Client: What surface does this nanobody cover on its target, a bacterial HPr family phosphocarrier protein?

Target: MPVSESVHQSHTRVVEIANEFGLHIRPASVFVKVASEYDSDLIVEKDGNEVAGKSIFGLMSLEAARGSKLHLTARGNDAVDMLERLVSLVECQFQEEA

Starting nanobody: EVQLQASGGGLVQAGGSLRLSCAASRSLLDLYFIGWYRQAPGKQRELVASIFSGGGTFYPDSVKGRFAISRDNAENTVYLQMNSLKPEDTAVYYCNTLDFDLEEFWGQGTQVTVSS

Here is the predicted structure of the unmutated complex.
Amino acid sequence: MPVSESVHQSHTRVVEIANEFGLHIRPASVFVKVASEYDSDLIVEKDGNEVAGKSIFGLMSLEAARGSKLHLTARGNDAVDMLERLVSLVECQFQEEA
Amino acid sequence: EVQLQASGGGLVQAGGSLRLSCAASRSLLDLYFIGWYRQAPGKQRELVASIFSGGGTFYPDSVKGRFAISRDNAENTVYLQMNSLKPEDTAVYYCNTLDFDLEEFWGQGTQVTVSS
Repeated sequence: MPVSESVHQSHTRVVEIANEFGLHIRPASVFVKVASEYDSDLIVEKDGNEVAGKSIFGLMSLEAARGSKLHLTARGNDAVDMLERLVSLVECQFQEEA
Repeated sequence: EVQLQASGGGLVQAGGSLRLSCAASRSLLDLYFIGWYRQAPGKQRELVASIFSGGGTFYPDSVKGRFAISRDNAENTVYLQMNSLKPEDTAVYYCNTLDFDLEEFWGQGTQVTVSS
């Protein structure tokens, strides 16, 4: 029987936005697209403000500039896989040109 | 391929109003997002207004209630109405767009200068 304990647990990762224009429309849209490929719930928090991580309006409302730290919290069967994918995406600056 | 042409910038006194235009080379119905950014010397480029294909809009707190974005699909043009202008609104204003394939296009900037 596979272990499903991750469905009941929250997993959190912290990332820093390094993009020149921050989490503007393109990186925010890519983030939502990737997160939406997974079933798990996702909350993104910045400076005490929490938003739904699969909401483009939510992410835009954070106004996350370059240097912002985001706390990504996920819950669900594929939460760890989703977070690993999103962390990698942020760390490569959403594949934006240098 | 989308070409954007921004216009309408100029010099205006504090408290005044200005309307910027962004003409697109393609139908606005083909675009997921159209927005206005601004950049003042020594500062990061920041979003000041946006409109999504479904009609939803977003404004940061610094301009909310003063700036209004609208579109004219027949003319393939997006407008930024800027009211109650302050000296800190002085910047080069750029329009940009994101199509449904998440390809991003930028227009050339237009200078807005607000004198005290």

Consultant: A largely helical patch, including Ile25, Arg26, Ile56, Phe57 and Met60, bordered by the loop residues Phe21 and His24. Every structure and binding verdict here comes from computation, not measurement. Numbering is sequential along each chain, and the reference is the best design so far.

Client: Should I order Phe33Tyr, in CDR1? Does it bind better or worse than the start?

Consultant: Better, by prediction, so it becomes the reference. Both rings pack against target Ile25, and the contacts don't explain what the added hydroxyl contributes.

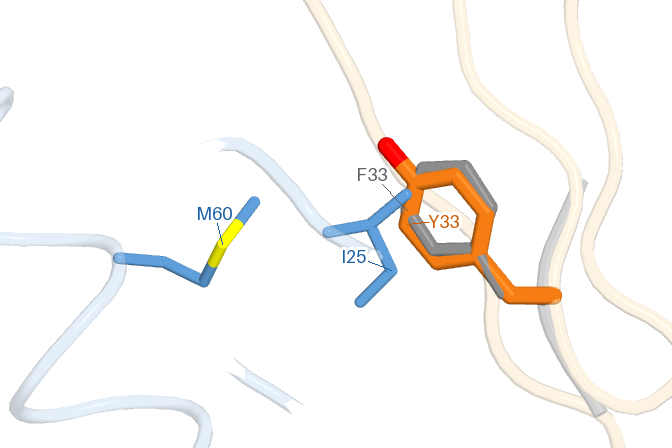
Phe33Tyr by target Ile25 and Met60, with the old side chain gray, the new one orange and target residues blue. Here and below, any dashes link polar atoms that lie close in one sampled model; the discussion ignores those that don't recur across predictions.

Client: Tell me whether Phe58Met in CDR2, with Glu104Asn in CDR3, affects binding.

Consultant: It seems to: predicted binding weakens sharply, and no reliable pose emerges. In the reference, Phe58 rests on target Phe57, Met60 and Ser61, while Glu104 hydrogen-bonds to His24 and lies against Arg26. Either substitution could be responsible.

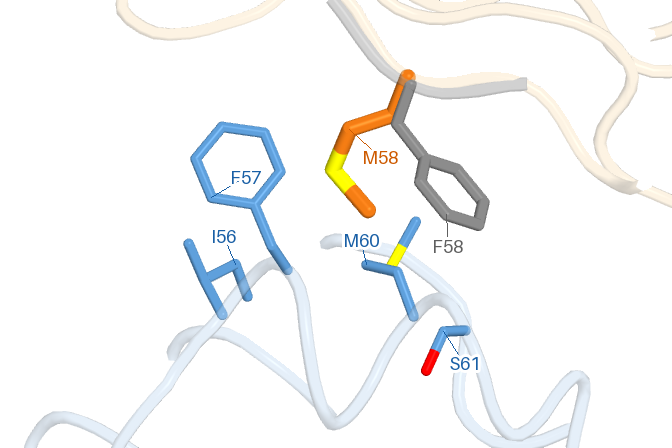
Phe58Met, overlaid on the earlier pose, by target Ile56, Phe57, Met60 and Ser61.

Client: Judge Tyr32Met, in CDR1: does binding drop?

Consultant: Yes, steeply in the model, which cannot place the mutant with confidence. Tyr32 only grazes target Ser29 and Ile56, so its ring may matter more for shaping the loop.

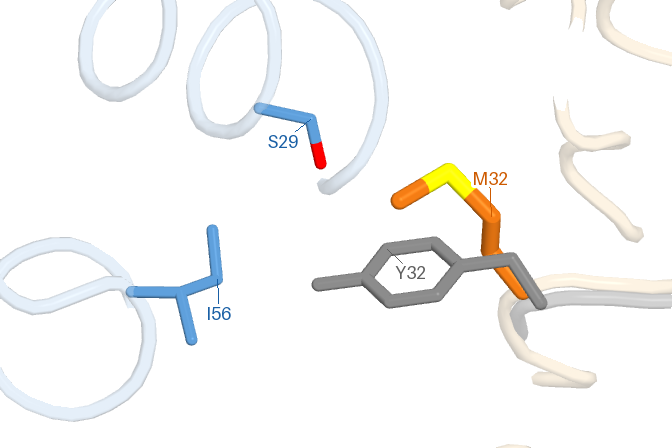
Tyr32Met, overlaid on the earlier pose, by target Ser29 and Ile56.

Client: Is Gly56Arg in CDR2, with Glu104Met, better or worse?

Consultant: Predicted to be far worse, with no dependable pose. Arginine may crowd the spot where glycine skims target Phe57, and methionine cannot reproduce glutamate's hydrogen bond to His24.

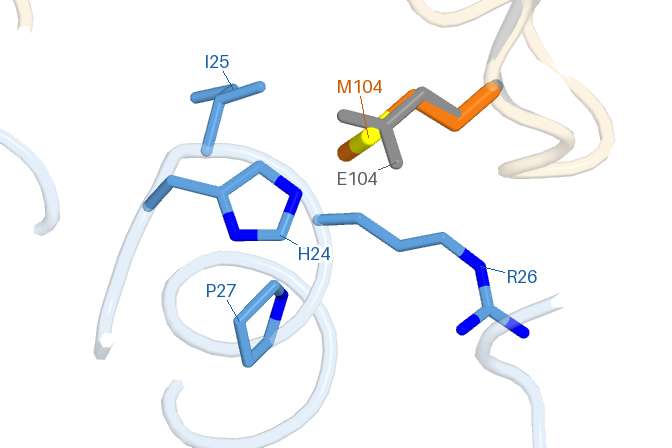
Glu104Met, overlaid on the earlier pose, by target His24, Ile25, Arg26 and Pro27.

Client: Does Phe58Ser with Glu104Arg affect binding?

Consultant: Apparently: computed binding falls a long way, leaving the pose uncertain. Serine offers little to cover target Phe57 and Met60, and arginine puts positive charge near Arg26. Both could hurt.

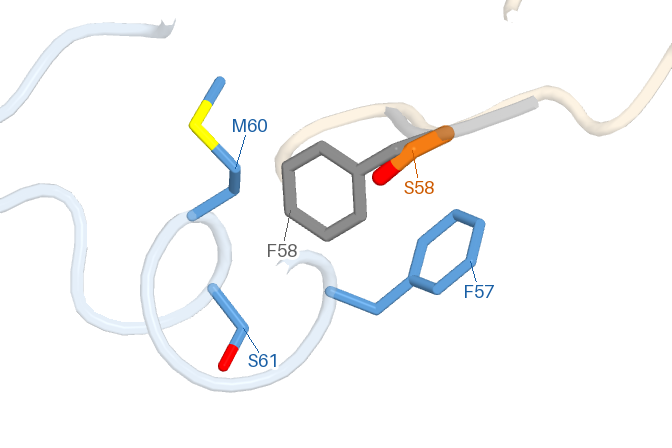
Phe58Ser, overlaid on the earlier pose, by target Phe57, Met60 and Ser61.

Client: Does binding drop with Tyr32Phe plus Thr57Lys in CDR2?

Consultant: Yes, a large drop is predicted. Phe32 settles against target Ile56, but Lys57 loses threonine's light touch on target Phe57. Framework residues Tyr37 and Gln44 also lose their hydrogen bonds to the backbone of target Ile25 and Arg66.

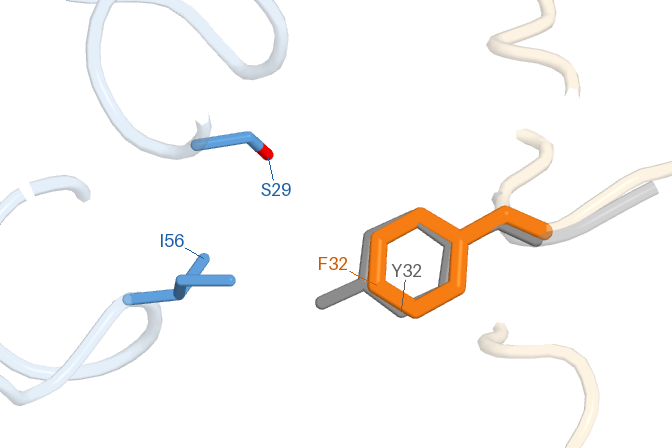
Tyr32Phe by target Ser29 and Ile56.

Client: Would Phe52Trp in CDR2, with Leu102Val in CDR3, be better or worse?

Consultant: Much worse in the model, without a trustworthy pose. Phe52 nestles among target Ile25, Ile56 and Phe57, where tryptophan may be too bulky. Leu102 covers Ser29 and Val30, with a backbone hydrogen bond to Arg26, and valine may reach less well.

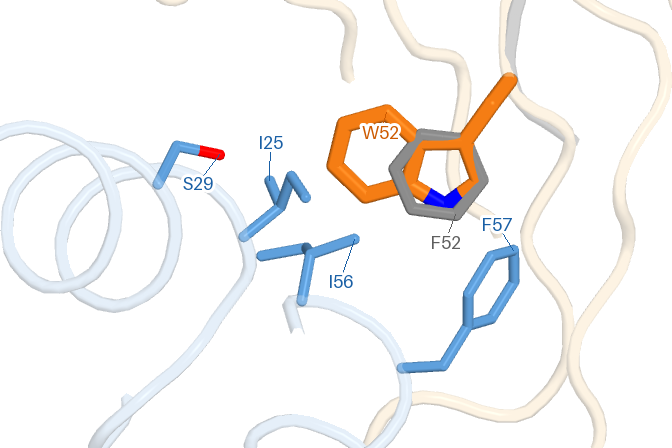
Phe52Trp, overlaid on the earlier pose, by target Ile25, Ser29, Ile56 and Phe57.

Client: Tell me whether Ile34Val in CDR1, with Gly56Ala, affects binding.

Consultant: It seems to: predicted binding improves, and the reference takes on both. Alanine's methyl packs against target Phe57, which glycine only brushed. That is a plausible cause, but Val34 may contribute, although neither it nor isoleucine steadily touches the target.

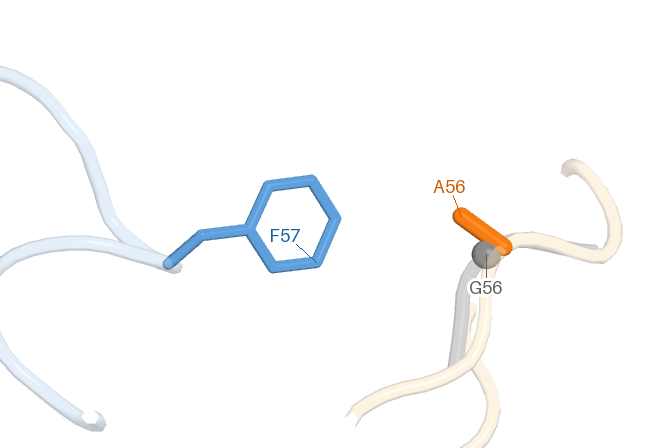
Gly56Ala by target Phe57.

Client: Judge Phe58Leu alone: does binding drop?

Consultant: Yes, heavily, by prediction. Leucine keeps target Phe57 and Met60 but misses Ser61. The binder's Leu47 also leaves Met60, Leu102 leaves Ser29, and Tyr37 loses its bond to Ile25, suggesting the whole fit loosens.

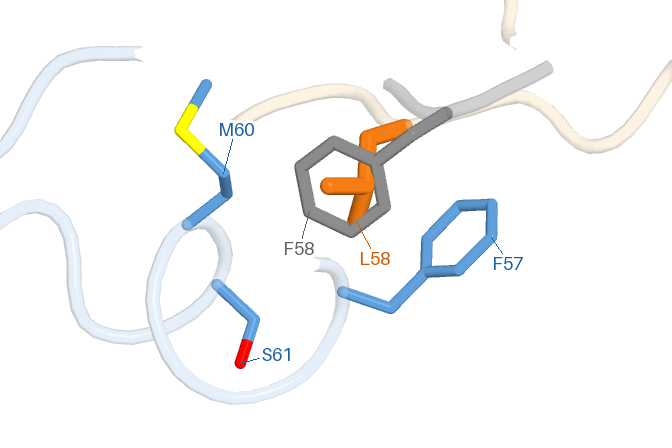
Phe58Leu by target Phe57, Met60 and Ser61.

Client: Is Phe58Tyr with Glu104Gln a better or worse order?

Consultant: Far worse as modelled, with no settled pose. Tyrosine adds a hydroxyl to a ring lying on target Phe57 and Met60. Glutamine removes a like charge near target Glu96, but also any attraction to Arg26. Their effects can't be separated.

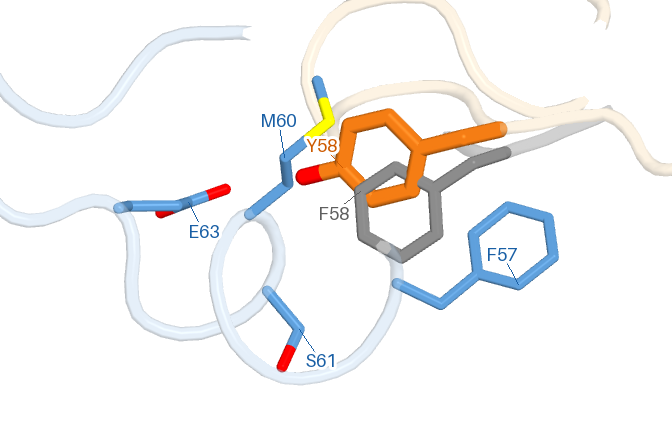
Phe58Tyr by target Phe57, Met60, Ser61 and Glu63.

Client: Does Tyr33Arg with Phe58Tyr change binding?

Consultant: It appears to: predicted binding is much weaker. The binder docks differently, with Arg33 trading the ring's packing on target Ile25 for a salt bridge to target Glu50, and Tyr58 making no lasting contact. A charge probably suits the nonpolar patch poorly.

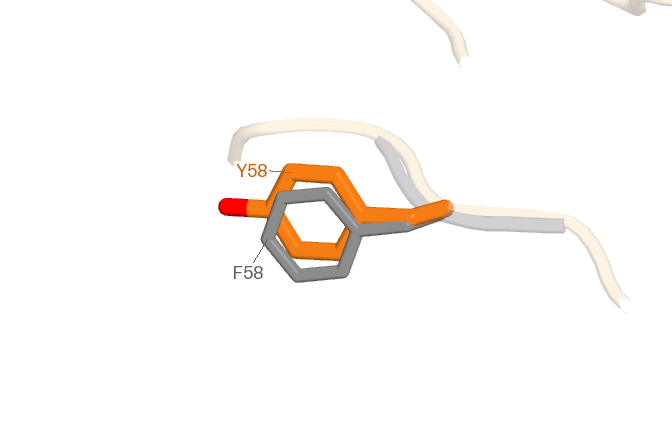
Phe58Tyr, with the old binder overlaid on the new pose and no target residue near enough to draw.

Client: Does binding drop with Tyr33Pro and Phe58Leu?

Consultant: Yes, sharply in the prediction. Pro33 contacts target Ile25 and Ile56, and Leu58 keeps phenylalanine's partners. The binder's Tyr32, Tyr37 and Phe52 gain packing, but Phe52 leaves Ile25, Leu102 leaves Ser29, and Gln44 loses its bond to Arg66. Proline isn't necessarily to blame, since Leu58 alone also fares badly.

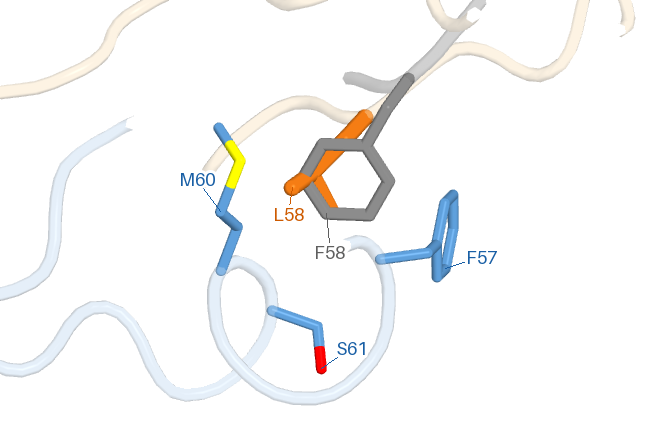
Phe58Leu by target Phe57, Met60 and Ser61.

Client: Better or worse: Ser50Val in CDR2, with Glu104Gly?

Consultant: Predicted binding is far worse, and the pose is unresolved. Glycine removes the side chain that engages target His24 and Arg26, while branched valine may fit poorly where serine just reaches Met60.

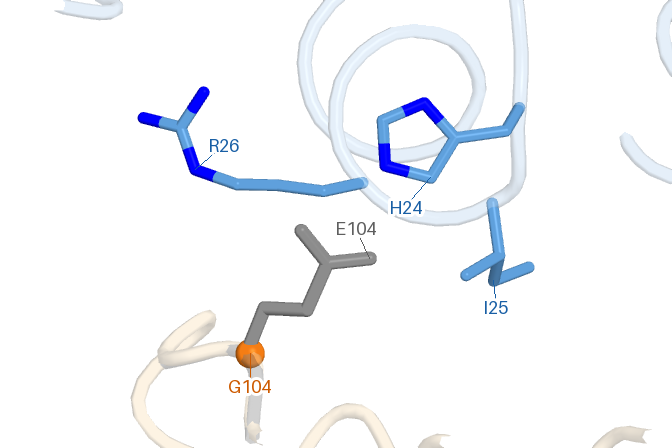
Glu104Gly, overlaid on the earlier pose, by target His24, Ile25 and Arg26.

Client: Tell me whether Phe52Tyr affects binding.

Consultant: It seems to: modelled binding weakens greatly, with no convincing pose. Only a hydroxyl is added, so the site formed by target Ile25, Ile56 and Phe57 probably tolerates little extra bulk or polarity.

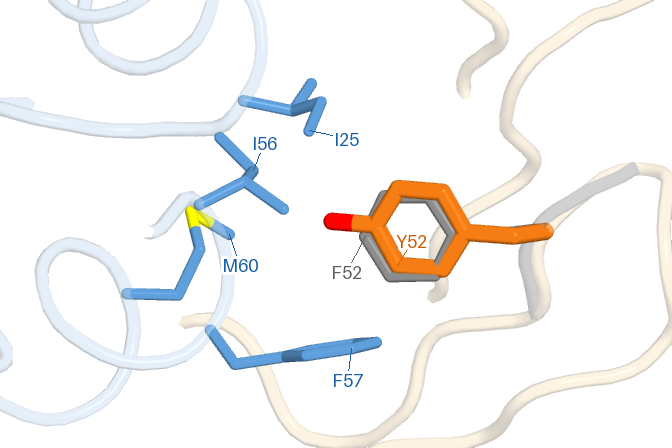
Phe52Tyr, overlaid on the earlier pose, by target Ile25, Ile56, Phe57 and Met60.

Client: Judge Tyr32Phe with Tyr33Phe: does binding drop?

Consultant: Yes, the computed drop is large. Phe33 still meets target Ile25, and Phe32 grazes Ser29 but no longer Ile56. Leu47 comes off Met60, and Glu104 stops packing on His24 and moves away from Glu96. The result fits the earlier preference for Tyr33, though both hydroxyls may matter.

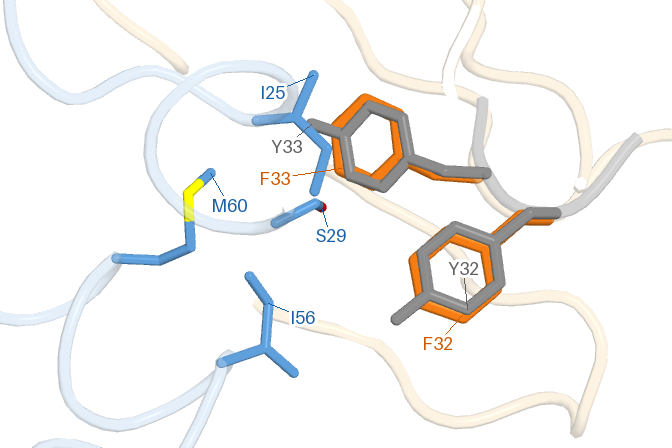
Tyr32Phe and Tyr33Phe by target Ile25, Ser29, Ile56 and Met60.

Client: Would Ser50Ala, with Leu98Met in CDR3, bind better or worse?

Consultant: Much worse, the model suggests, and it finds no firm pose. Leu98 sits against target Ile25 and Arg26, where flexible methionine may fit less snugly. Alanine also removes serine's hydroxyl near Met60, so the cause stays open.

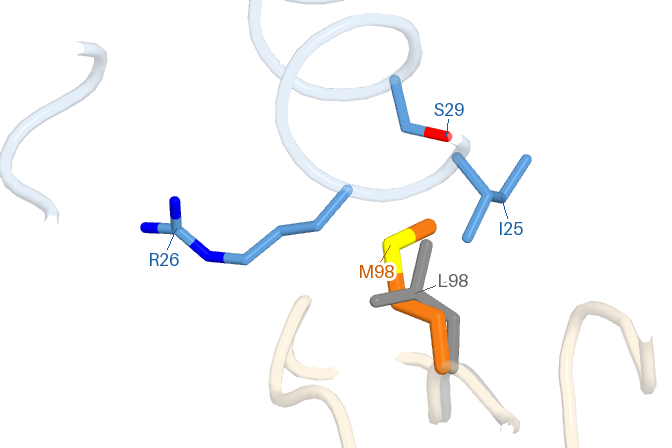
Leu98Met, overlaid on the earlier pose, by target Ile25, Arg26 and Ser29.

Client: Does Thr57Trp with Glu104Leu affect binding?

Consultant: It seems to: expected binding falls steeply. Trp57 finds no steady partner, whereas threonine brushed target Phe57. Leu104 stays on Arg26 but loses His24, having no polar group for the hydrogen bond. The framework contacts of Tyr37, Gln44 and Leu47 noted earlier go too.

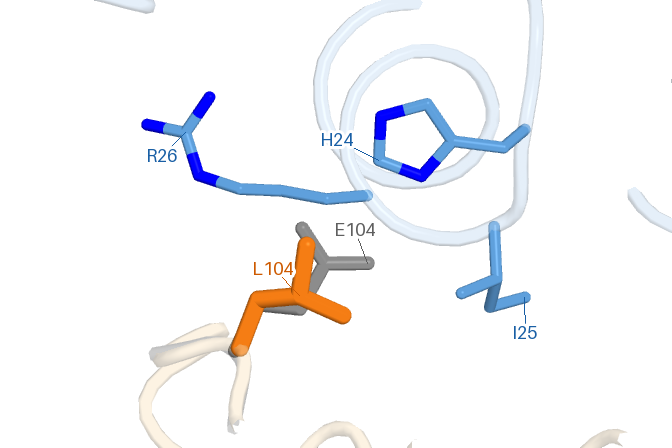
Glu104Leu by target His24, Ile25 and Arg26.

Client: Does binding drop with Tyr33Ala and Phe58Leu?

Consultant: Yes, by a wide predicted margin. Alanine hardly reaches target Ile25, and leucine misses Ser61. Tyr32 gains packing on Ile56, but Glu104 lets go of His24 and Gln44 of Arg66. Shrinking both rings may leave the patch poorly filled.

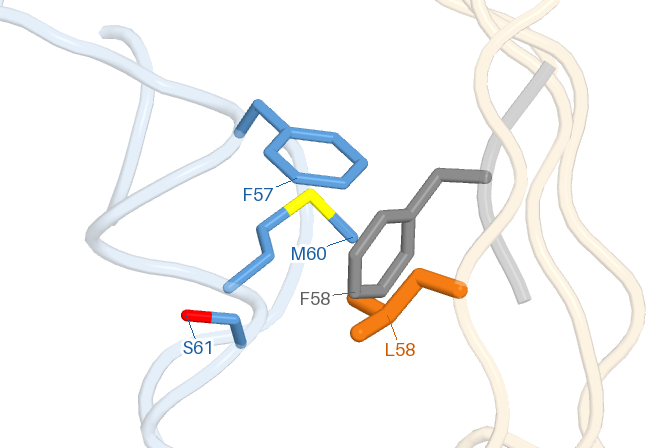
Phe58Leu by target Phe57, Met60 and Ser61.

Client: Should I order Gly55Asp in CDR2, with Phe58Leu? Better or worse?

Consultant: Better; predicted binding improves, and both are kept. Leu58 covers target Phe57 and Met60 without Ser61, Tyr33 now reaches Met60, and Glu104 no longer sits near Glu96. Since Leu58 alone does badly on the same reference, Asp55 makes the difference. Like glycine, it has no steady target contact, so it may act through loop shape.

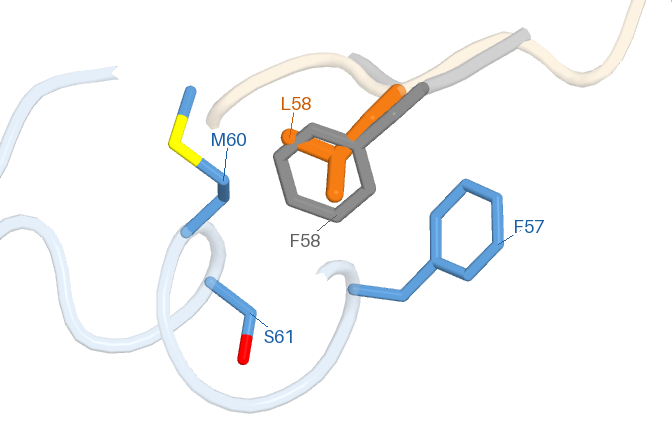
Phe58Leu by target Phe57, Met60 and Ser61.

Client: Which design is best overall?

Consultant: That one, combining Phe33Tyr, Ile34Val, Gly55Asp, Gly56Ala and Phe58Leu. It is predicted to bind far better than the start, with a confidently modelled interface.

Its sequence: EVQLQASGGGLVQAGGSLRLSCAASRSLLDLYYVGWYRQAPGKQRELVASIFSGDATLYPDSVKGRFAISRDNAENTVYLQMNSLKPEDTAVYYCNTLDFDLEEFWGQGTQVTVSS

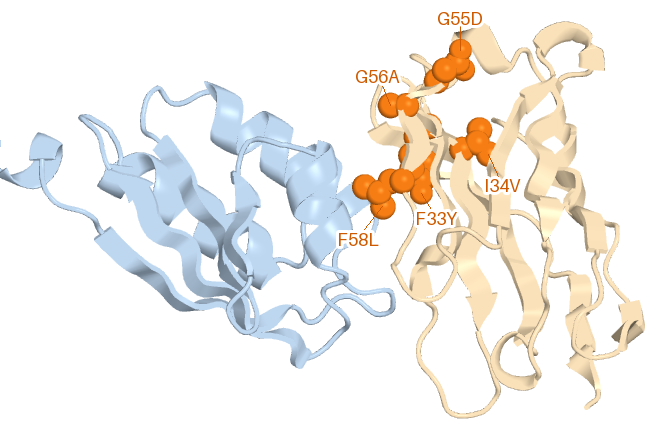
The final complex, with the target pale blue, the binder pale orange and side chains differing from the start as orange spheres.

Client: So what does this target want from a binder?

Consultant: The predictions favor close nonpolar packing over target Ile25, Ile56, Phe57 and Met60. On the binder, that means tyrosine at 33, phenylalanine at 52, a small alanine at 56 (seen only with Val34), and phenylalanine at 58 or, better, leucine accompanied by Asp55.

In CDR3, they favor leucines at 98 and 102 against target Ile25, Arg26, Ser29 and Val30, with Glu104 hydrogen-bonding to His24, though these positions only ever change alongside others. The framework takes part too: Tyr37 and Gln44 bond to the target backbone, Leu47 covers Met60, and Arg45 and Trp106 cover Phe21.

The clearest things to avoid are a hydroxyl on the ring at 52, methionine in place of Tyr32, and Leu58 on its own. Every mutant that replaces Glu104, Ser50 or Thr57 is also predicted to bind far worse, so those are best left alone.